# Nanobody mutations at a helical surface of a DUF86 domain-containing protein

The nanobody covers a mostly helical surface of its target, a DUF86 domain-containing protein. Two stretches that lie far apart in sequence form this surface, together with a short loop, and they present a mixture of acidic, amide and hydrophobic side chains.

Target sequence: MYSQRAMGRVEIIRKKIEFINNIVDEKGSVTEALEDEQNARAAILMHLTVIAEQFDKLLHSGELDILSNFEKEDIKGSYELRNFIAHDYEGIDFYIVEEVINERLPIIYNGAIEALK

Starting nanobody sequence: QVQLVESVGGLVQPGDSLRLSCAASGPNFGTYNMAWFRQVPGKEREFVSHINFTGKTKYADSVEGRFTISRDSAKRTVYLQMNTLAPEDTAAYYCAAARGIIGMPMRPEKYDSWGQGTLVTVSS

Structure prediction before any mutation:
């Protein structure tokens, strides 16, 4: 149904969410993972950036059909967080990052799974 | 909030197997982390097993190798297959759920939805 390129981008989204979950599981909690500035935090933020880049590429390639598996506010929120990571790192509110990880990533994950069926 | 209903437990003999199920109702079942806890009267609830939203599992040392947690998203159901049961497995078993990524959810306070519990008795 979707193009191979669109499917490949959603596969990356799925995989990066799994990587974040593995990091959190190893650290014991989202809070503890984000407190590890040197390793776990950096890895999580990088994976979030890659997720946002895949949404951006899907938007710019006009792959609107596959994007219907995701909430518009999650797509917008991913761009906003990536912007903070890239341009205002000192201004990142890690309570918001924790909320994204806890509440939004499982929803995005389900959207990715549905898209890939 | 998800609502959870456990299957009927039972009275079994040492070495027997028993399968518990937990039916979940409510939206977004696929985003939940699901767990089993158990409680002997007079003791705190004890972690048994969990399965997170990606399907990754964890087990308490006392049950690893004997118990298996699984989920069926189409039926909105979580299972606990309990093999090689022993008298020390006698307890009330509880299904629990939490939304989001919660790390290693071995503590009861990490879970915000609970079933009513079901009694499993293994004869001594």
């Amino acid at each position: 149904m979707y193009s191979q390129r669109a499917m490949g981008r959603v596969e990356i989204i799925r995989k990066k969410i799994e990587f974040i979950n593995n990091i959190v599981d190893e650290k014991g909690s989202v809070t503890e993972a984000l407190e590890d500035e040197q390793n776990a935090r950096a890895a999580i933020l990088m994976h979030l950036t890659v997720i946002a880049e895949q949404f951006d590429k899907l938007l710019h390639s006009g792959e609107l059909d596959i994007l219907s598996n995701f909430e518009k506010e999650d797509i917008k929120g991913s761009y906003e967080l990536r912007n903070f990571i890239a341009h205002d790192y000192e201004g990142i509110d890690f309570y918001i990052v924790e909320e994204v990880i806890n509440e939004r990533l499982p929803i995005i994950y389900n959207g990715a799974i549905e898209a890939l069926k | 909030q998800v609502q959870l209903v456990e299957s009927v437990g039972g009275l079994v003999q040492p070495g027997d197997s028993l399968r518990l199920s937990c039916a979940a109702s409510g939206p977004n079942f696929g985003t939940y982390n699901m767990a089993w806890f158990r409680q002997v009267p007079g003791k705190e609830r004890e972690f048994v097993s969990h399965i997170n939203f990606t399907g990754k599992t964890k087990y308490a040392d006392s049950v690893e190798g004997r118990f298996t947690i699984s989920r069926d998203s189409a039926k909105r159901t979580v299972y606990l297959q309990m093999n090689t049961l022993a008298p020390e497995d006698t307890a009330a078993y509880y299904c629990a759920a939490a939304r989001g990524i919660i790390g290693m959810p071995m503590r009861p306070e990490k879970y915000d939805s609970w079933g009513q519990g079901t009694l499993v008795t293994v004869s001594s």

All structures and outcomes described here are computed predictions, and none comes from an experiment. Residues are numbered sequentially along each chain, not by an antibody scheme.

In the starting model, binder T31 in CDR1 rests against target P106 and I107. In CDR2, F53 contacts target I17, P106 and Y109, T54 lies against target Y109, and K56 and K58 form salt bridges with target D25. In CDR3, R99 pairs with target E103, M104 meets target G28, and I101 sits among target N21, V24, V30, I101 and L105. Each step is made from, and compared with, the best design so far.

## 1. G30R+G100P

Predicted affinity falls with G30R+G100P. Binder G30 in CDR1 only grazes target N110, and G100 in CDR3 grazes target N102 and P106. The variant has no reliable bound model. Proline restricts the backbone far more than glycine and may distort CDR3, but its effect cannot be separated from that of the arginine.

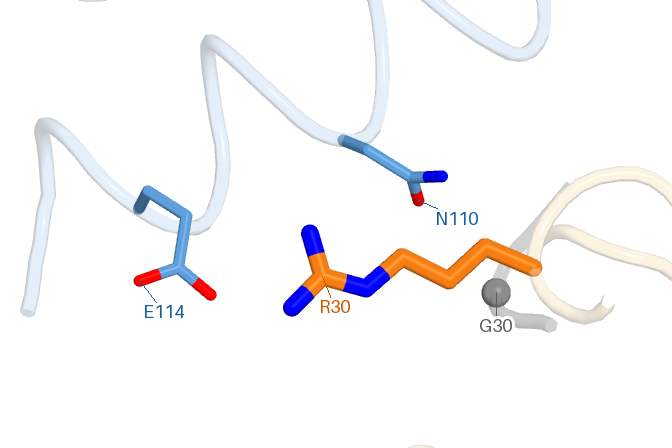
G30R is shown near target N110 and E114, with the old side chain in gray, the new one in orange and target residues in blue. These views use one predicted model apiece and draw its polar contacts as dashes; a bond that most other predictions lack is treated as absent in the text.

## 2. K58N+G100S

K58N+G100S is predicted to be harmful, so the starting design is retained. A neutral asparagine in CDR2 cannot reproduce the salt bridge from binder K58 to target D25, while serine adds a side chain close to target N102 and P106. The variant cannot be placed with confidence, and either mutation could be responsible.

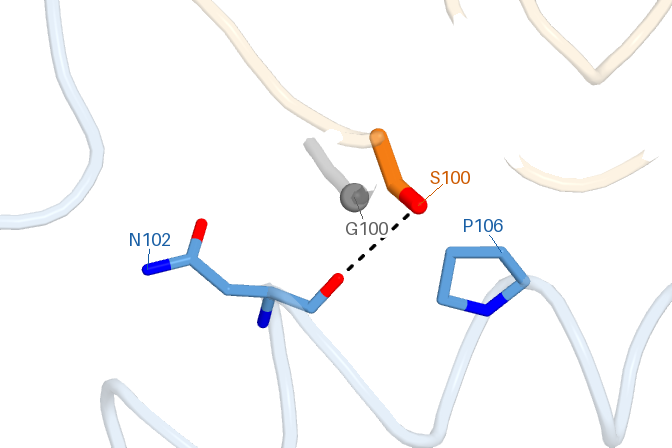
G100S is shown with target N102 and P106.

## 3. M104Q

With M104Q, predicted affinity rises, and the mutation is carried forward. This CDR3 residue lies against target G28 both as methionine and as glutamine, so the contacts do not explain the gain. A polar amide of similar length may simply suit the edge of the target loop better.

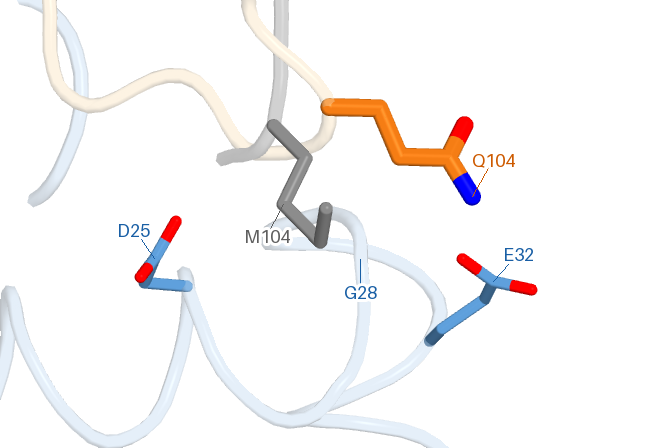
M104Q is shown with target D25, G28 and E32.

## 4. N52Q

N52Q is predicted to be strongly beneficial and joins M104Q in the best design so far. Binder N52 in CDR2 makes only marginal contact with target N21, whereas Q52 hydrogen-bonds to target N21 and D25. The extra methylene probably brings the amide within reach of these partners.

Binder F53 loses its contact with target I17, and binder K58 loses its salt bridge to target D25. Both interactions therefore appear dispensable once Q52 is present.

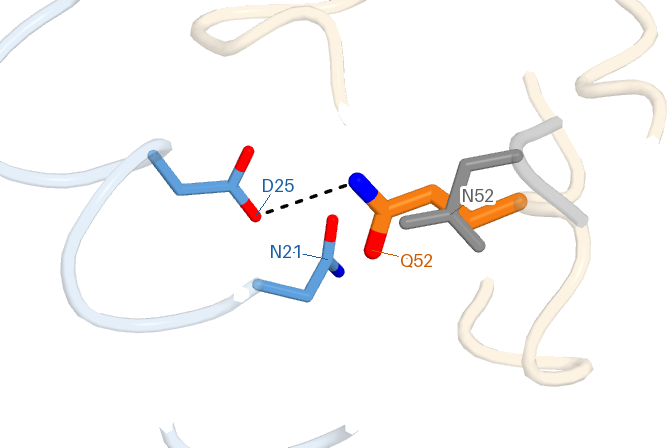
N52Q is shown with target N21 and D25.

## 5. F53I

Predicted affinity falls sharply with F53I. Binder F53 in CDR2 lies against target P106 and Y109, and isoleucine keeps only the P106 contact. Hydrophobicity alone seems insufficient here, probably because a shorter, branched side chain cannot meet the target tyrosine as the flat phenyl ring does.

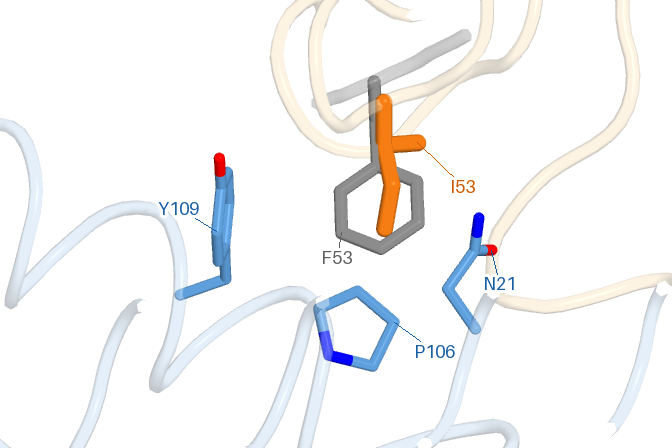
F53I is shown with target N21, P106 and Y109.

## 6. K56R+R99F

K56R+R99F is predicted to be helpful, and both mutations are kept. In CDR2, R56 preserves the salt bridge to target D25 and adds a hydrogen bond to target N22, as its broad guanidinium group allows. In CDR3, position 99 exchanges a salt bridge with target E103 for nonpolar contact with target P106 and I107.

Elsewhere, binder T31 gains contact with target N110, and binder F53 with target N21. Both mutations are chemically plausible sources of the gain, and this step does not apportion it.

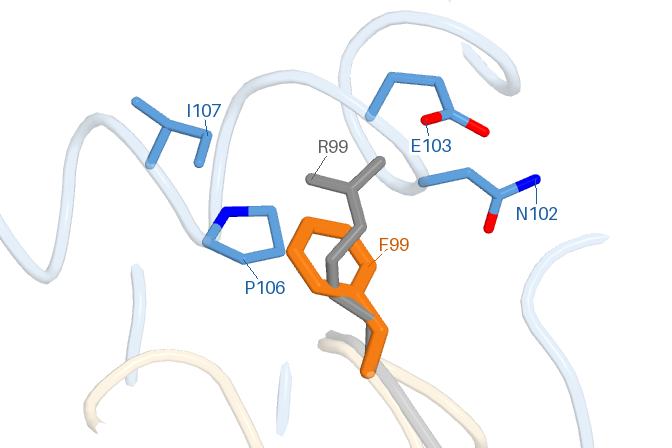
R99F is shown with target N102, E103, P106 and I107.

## 7. I101R

The binder mutation I101R is predicted to be strongly deleterious. The original CDR3 isoleucine nestles among target N21, V24, I101 and L105, a largely hydrophobic patch. Arginine instead forms a salt bridge with target E103, and the nanobody shifts on the surface.

Binder T54 and R56 gain contacts with target N21 and N22, respectively, but binder T31 leaves target P106 and I107, and binder F53 leaves target N21. The new charge pair apparently cannot compensate for the lost packing.

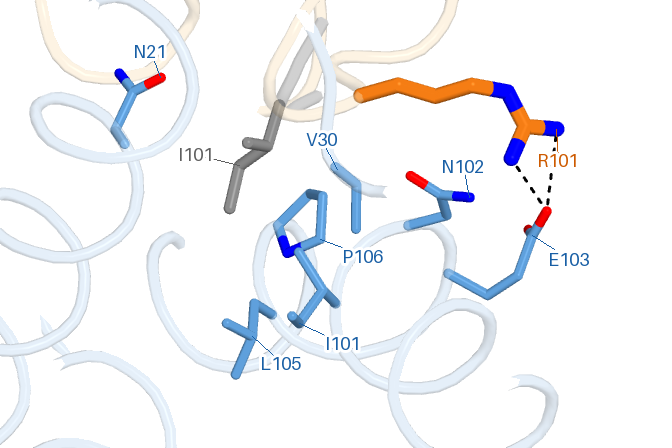
Binder I101R is shown with target N21, V30, I101, E103 and L105.

## 8. G100Y+I101V

G100Y+I101V causes a large fall in predicted affinity. Beforehand, binder G100 just brushes target P106 and binder I101 occupies the hydrophobic patch; afterward, no dependable binding arrangement emerges. Tyrosine may crowd CDR3 or change its shape, and valine may be too short to fill the patch, but neither effect is isolated.

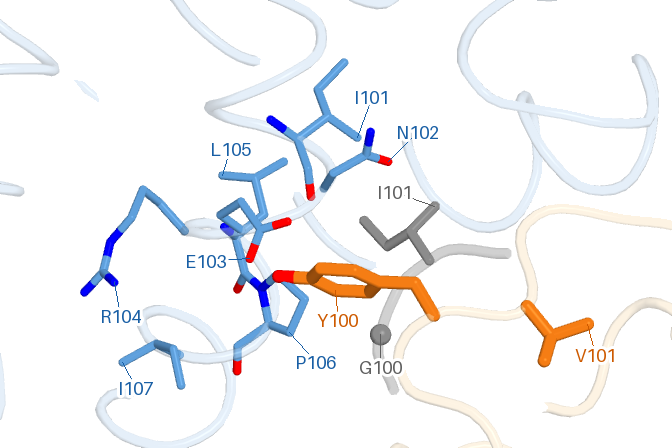
G100Y+I101V is shown laid onto the earlier design's pose, beside target residues I101 through I107.

## 9. T54L

T54L is predicted to be very harmful. Binder T54 in CDR2 contacts target E18 and Y109 and makes a backbone hydrogen bond to Y109. The leucine variant has no trustworthy placement. Although a backbone bond could in principle survive the substitution, the larger, wholly nonpolar side chain may prevent the close approach it needs.

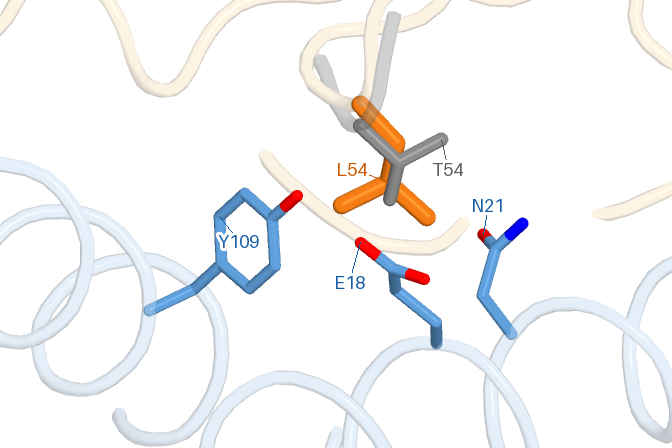
T54L is shown with target E18, N21 and Y109.

## 10. F53M+G100Q

With F53M+G100Q, predicted affinity falls steeply. The mutations remove the binder ring that lies against target N21 and Y109 and add bulk near target P106, leaving the bound position uncertain. Loss of the ring would be consistent with step 5, although replacing the glycine may also contribute.

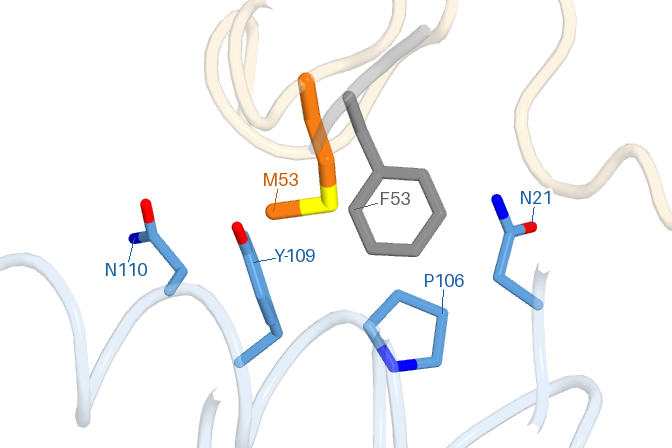
F53M is shown laid onto the earlier design's pose, with target N21, P106, Y109 and N110.

## 11. G103P+P105I

The pair G103P+P105I is predicted to be highly deleterious. Neither CDR3 residue has much contact to lose: G103 skims target V24, D25 and G28, and P105 skims target D25. Even so, the variant yields no convincing complex. Introducing a proline at one site and removing one at another changes the available backbone conformations, which suggests an effect on loop shape.

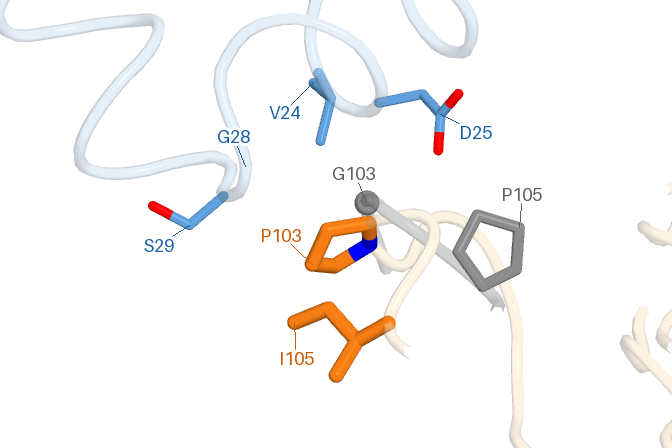
G103P+P105I is shown with target V24, D25, G28 and S29.

## 12. I102T+G103K

Predicted affinity falls markedly with I102T+G103K. Binder I102 lightly touches target V24, G28 and S29, and binder G103 lies close to target V24, D25 and G28. Lysine might in principle pair with the nearby aspartate, but no reliable model supports this. Crowding at position 103 or reduced hydrophobic bulk at position 102 could disturb CDR3.

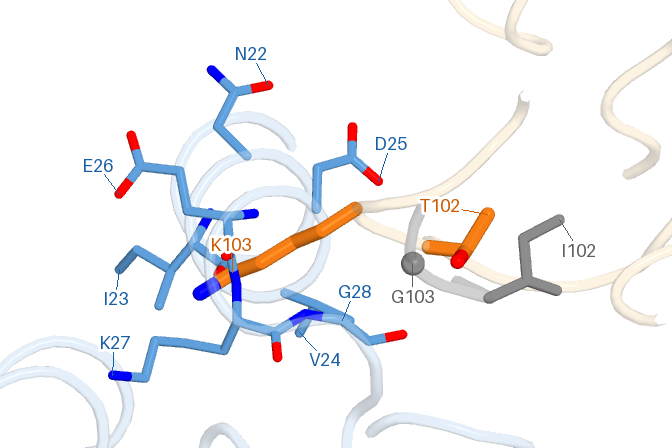
I102T+G103K is shown laid onto the earlier design's pose, beside target residues N22 through G28.

## 13. F53V

F53V is predicted to be severely harmful. Binder F53 spans target N21 and Y109, whereas the valine variant cannot be positioned with confidence. Like F53I, this is a single mutation, and together they suggest that branched aliphatic side chains lack the reach and shape needed here.

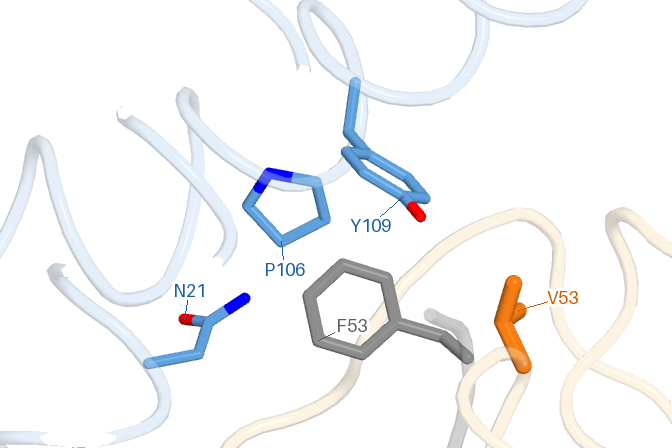
F53V is shown with target N21, P106 and Y109.

## 14. F99I

With F99I, predicted affinity falls. Binder F99 covers target P106 and I107, but isoleucine makes no persistent contact with the target, and binder T31 also loses target N110. The larger ring is probably better able to reach this nonpolar surface. The comparison favors phenylalanine over isoleucine without settling which mutation produced the gain in step 6.

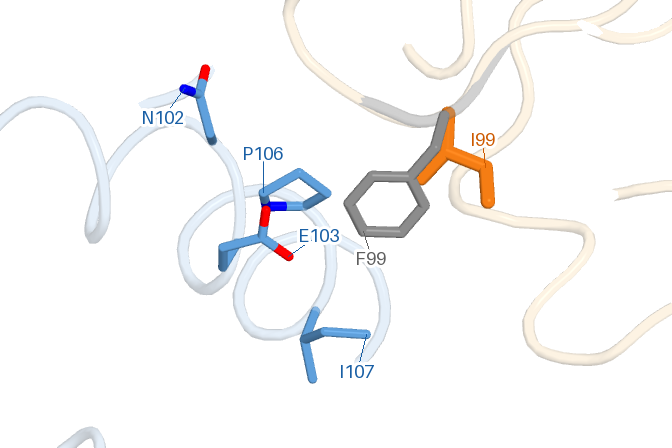
F99I is shown with target N102, E103, P106 and I107.

## 15. F53Y+Q104V

F53Y+Q104V is predicted to be strongly deleterious. In the best design so far, F53 contacts target N21 and Y109, while Q104 rests on target G28 and makes a backbone hydrogen bond to target D25. The variant's contacts cannot be assigned reliably. Tyrosine retains the ring but adds a hydroxyl that may be hard to accommodate, and the branched valine may alter the CDR3 backbone. Either could account for the loss.

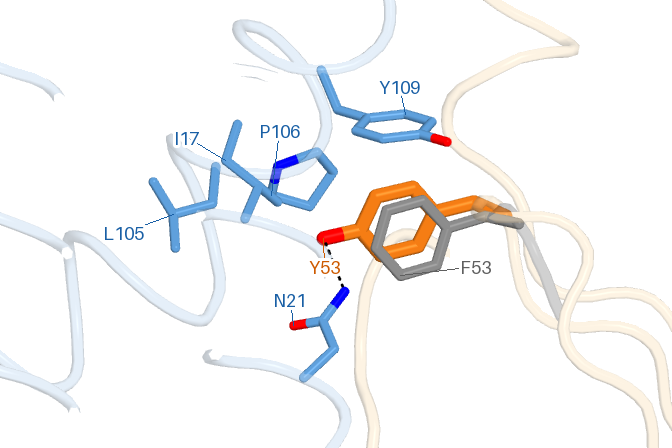
F53Y is shown with target I17, N21, L105, P106 and Y109.

## 16. K110L

K110L brings a large fall in predicted affinity. Binder K110 in CDR3 donates a hydrogen bond to the backbone of target G28. Leucine has no side-chain donor, and the variant lacks a well-defined bound model. The lysine may therefore help anchor CDR3 to the target loop.

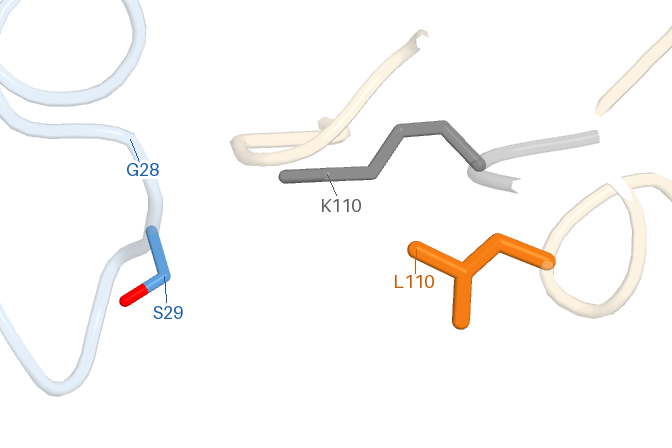
K110L is shown with target G28 and S29.

## 17. Q52T+I101L

Q52T+I101L is predicted to be harmful. Binder T52 scarcely reaches target N21 and loses the hydrogen bonds that Q52 makes to target N21 and D25. Binder L101 stays in the hydrophobic patch, retaining target N21, V24 and I101 while exchanging L105 for I20 and P106. The lost hydrogen bonds are a likely cause, in line with step 4, but the altered packing cannot be excluded.

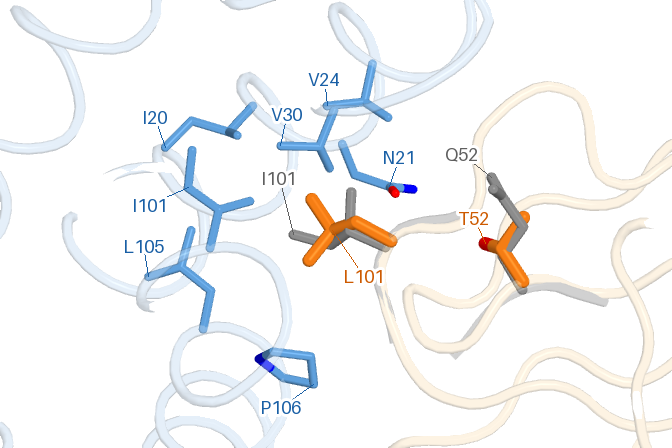
Q52T+I101L is shown with target I20, N21, V24, I101, L105 and P106.

## 18. G103N

Predicted affinity falls sharply with G103N. Binder G103 makes only glancing contact with target V24, D25 and G28, yet asparagine alone is enough to leave the complex poorly defined. The proline and lysine variants, each paired with another mutation, fare similarly. This position may have little room for a side chain, or may need a backbone conformation that favors glycine.

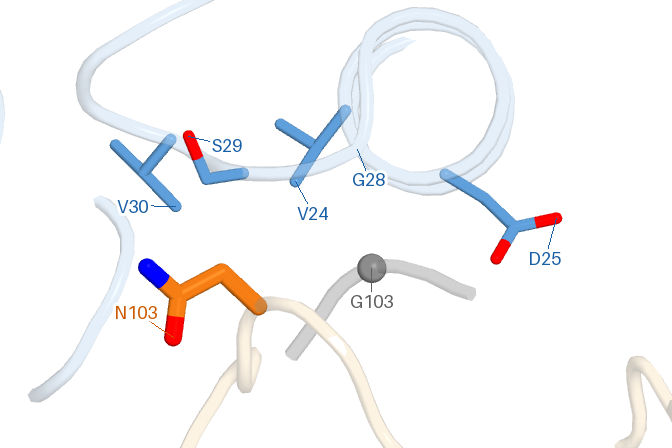
G103N is shown with target V24, D25, G28, S29 and V30.

## The resulting design and the target's preferences

The best design overall is N52Q+K56R+R99F+M104Q, which combines steps 3, 4 and 6. Its predicted affinity is far higher than that of the starting nanobody, and its interface is modelled with confidence.

Final sequence: QVQLVESVGGLVQPGDSLRLSCAASGPNFGTYNMAWFRQVPGKEREFVSHIQFTGRTKYADSVEGRFTISRDSAKRTVYLQMNTLAPEDTAAYYCAAAFGIIGQPMRPEKYDSWGQGTLVTVSS

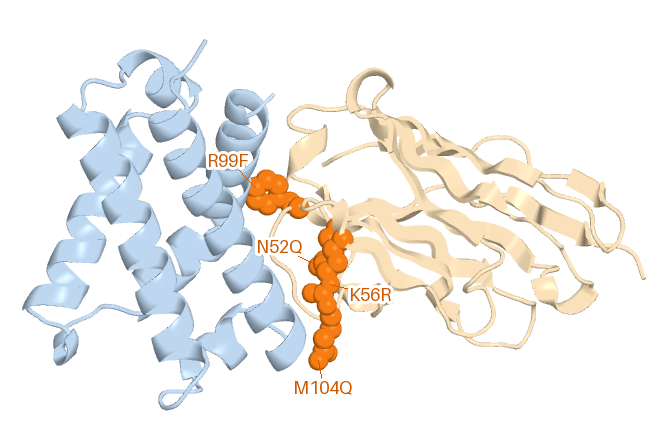
The whole final complex is shown with the target in pale blue, the binder in pale orange and the side chains that differ from the start as orange spheres.

At the polar part of the target surface, the predictions favor hydrogen-bonding side chains with sufficient reach. Binder Q52 engages target N21 and D25 and gives the largest gain of any step, while binder R56 engages target N22 and D25. Beside target G28, glutamine is favored over methionine at binder position 104, and lysine over leucine at position 110.

At the nonpolar parts, the predictions favor specific shapes: phenylalanine at binder position 53 against target N21 and Y109, phenylalanine at 99 against target P106 and I107, and isoleucine at 101 in the patch around target V24, I101 and L105. A compact threonine suits binder position 54 beside target E18 and Y109. Binder T31 also contacts target P106, I107 and N110, although no step tests it.

The predictions argue against replacing either phenyl ring with a branched aliphatic side chain, placing arginine at binder position 101, or enlarging binder T54 to leucine. They also favor keeping the CDR3 glycines despite their slight contact with the target. That evidence is direct for G103 and only suggestive for G100, whose replacements all lower predicted affinity but always accompany another mutation.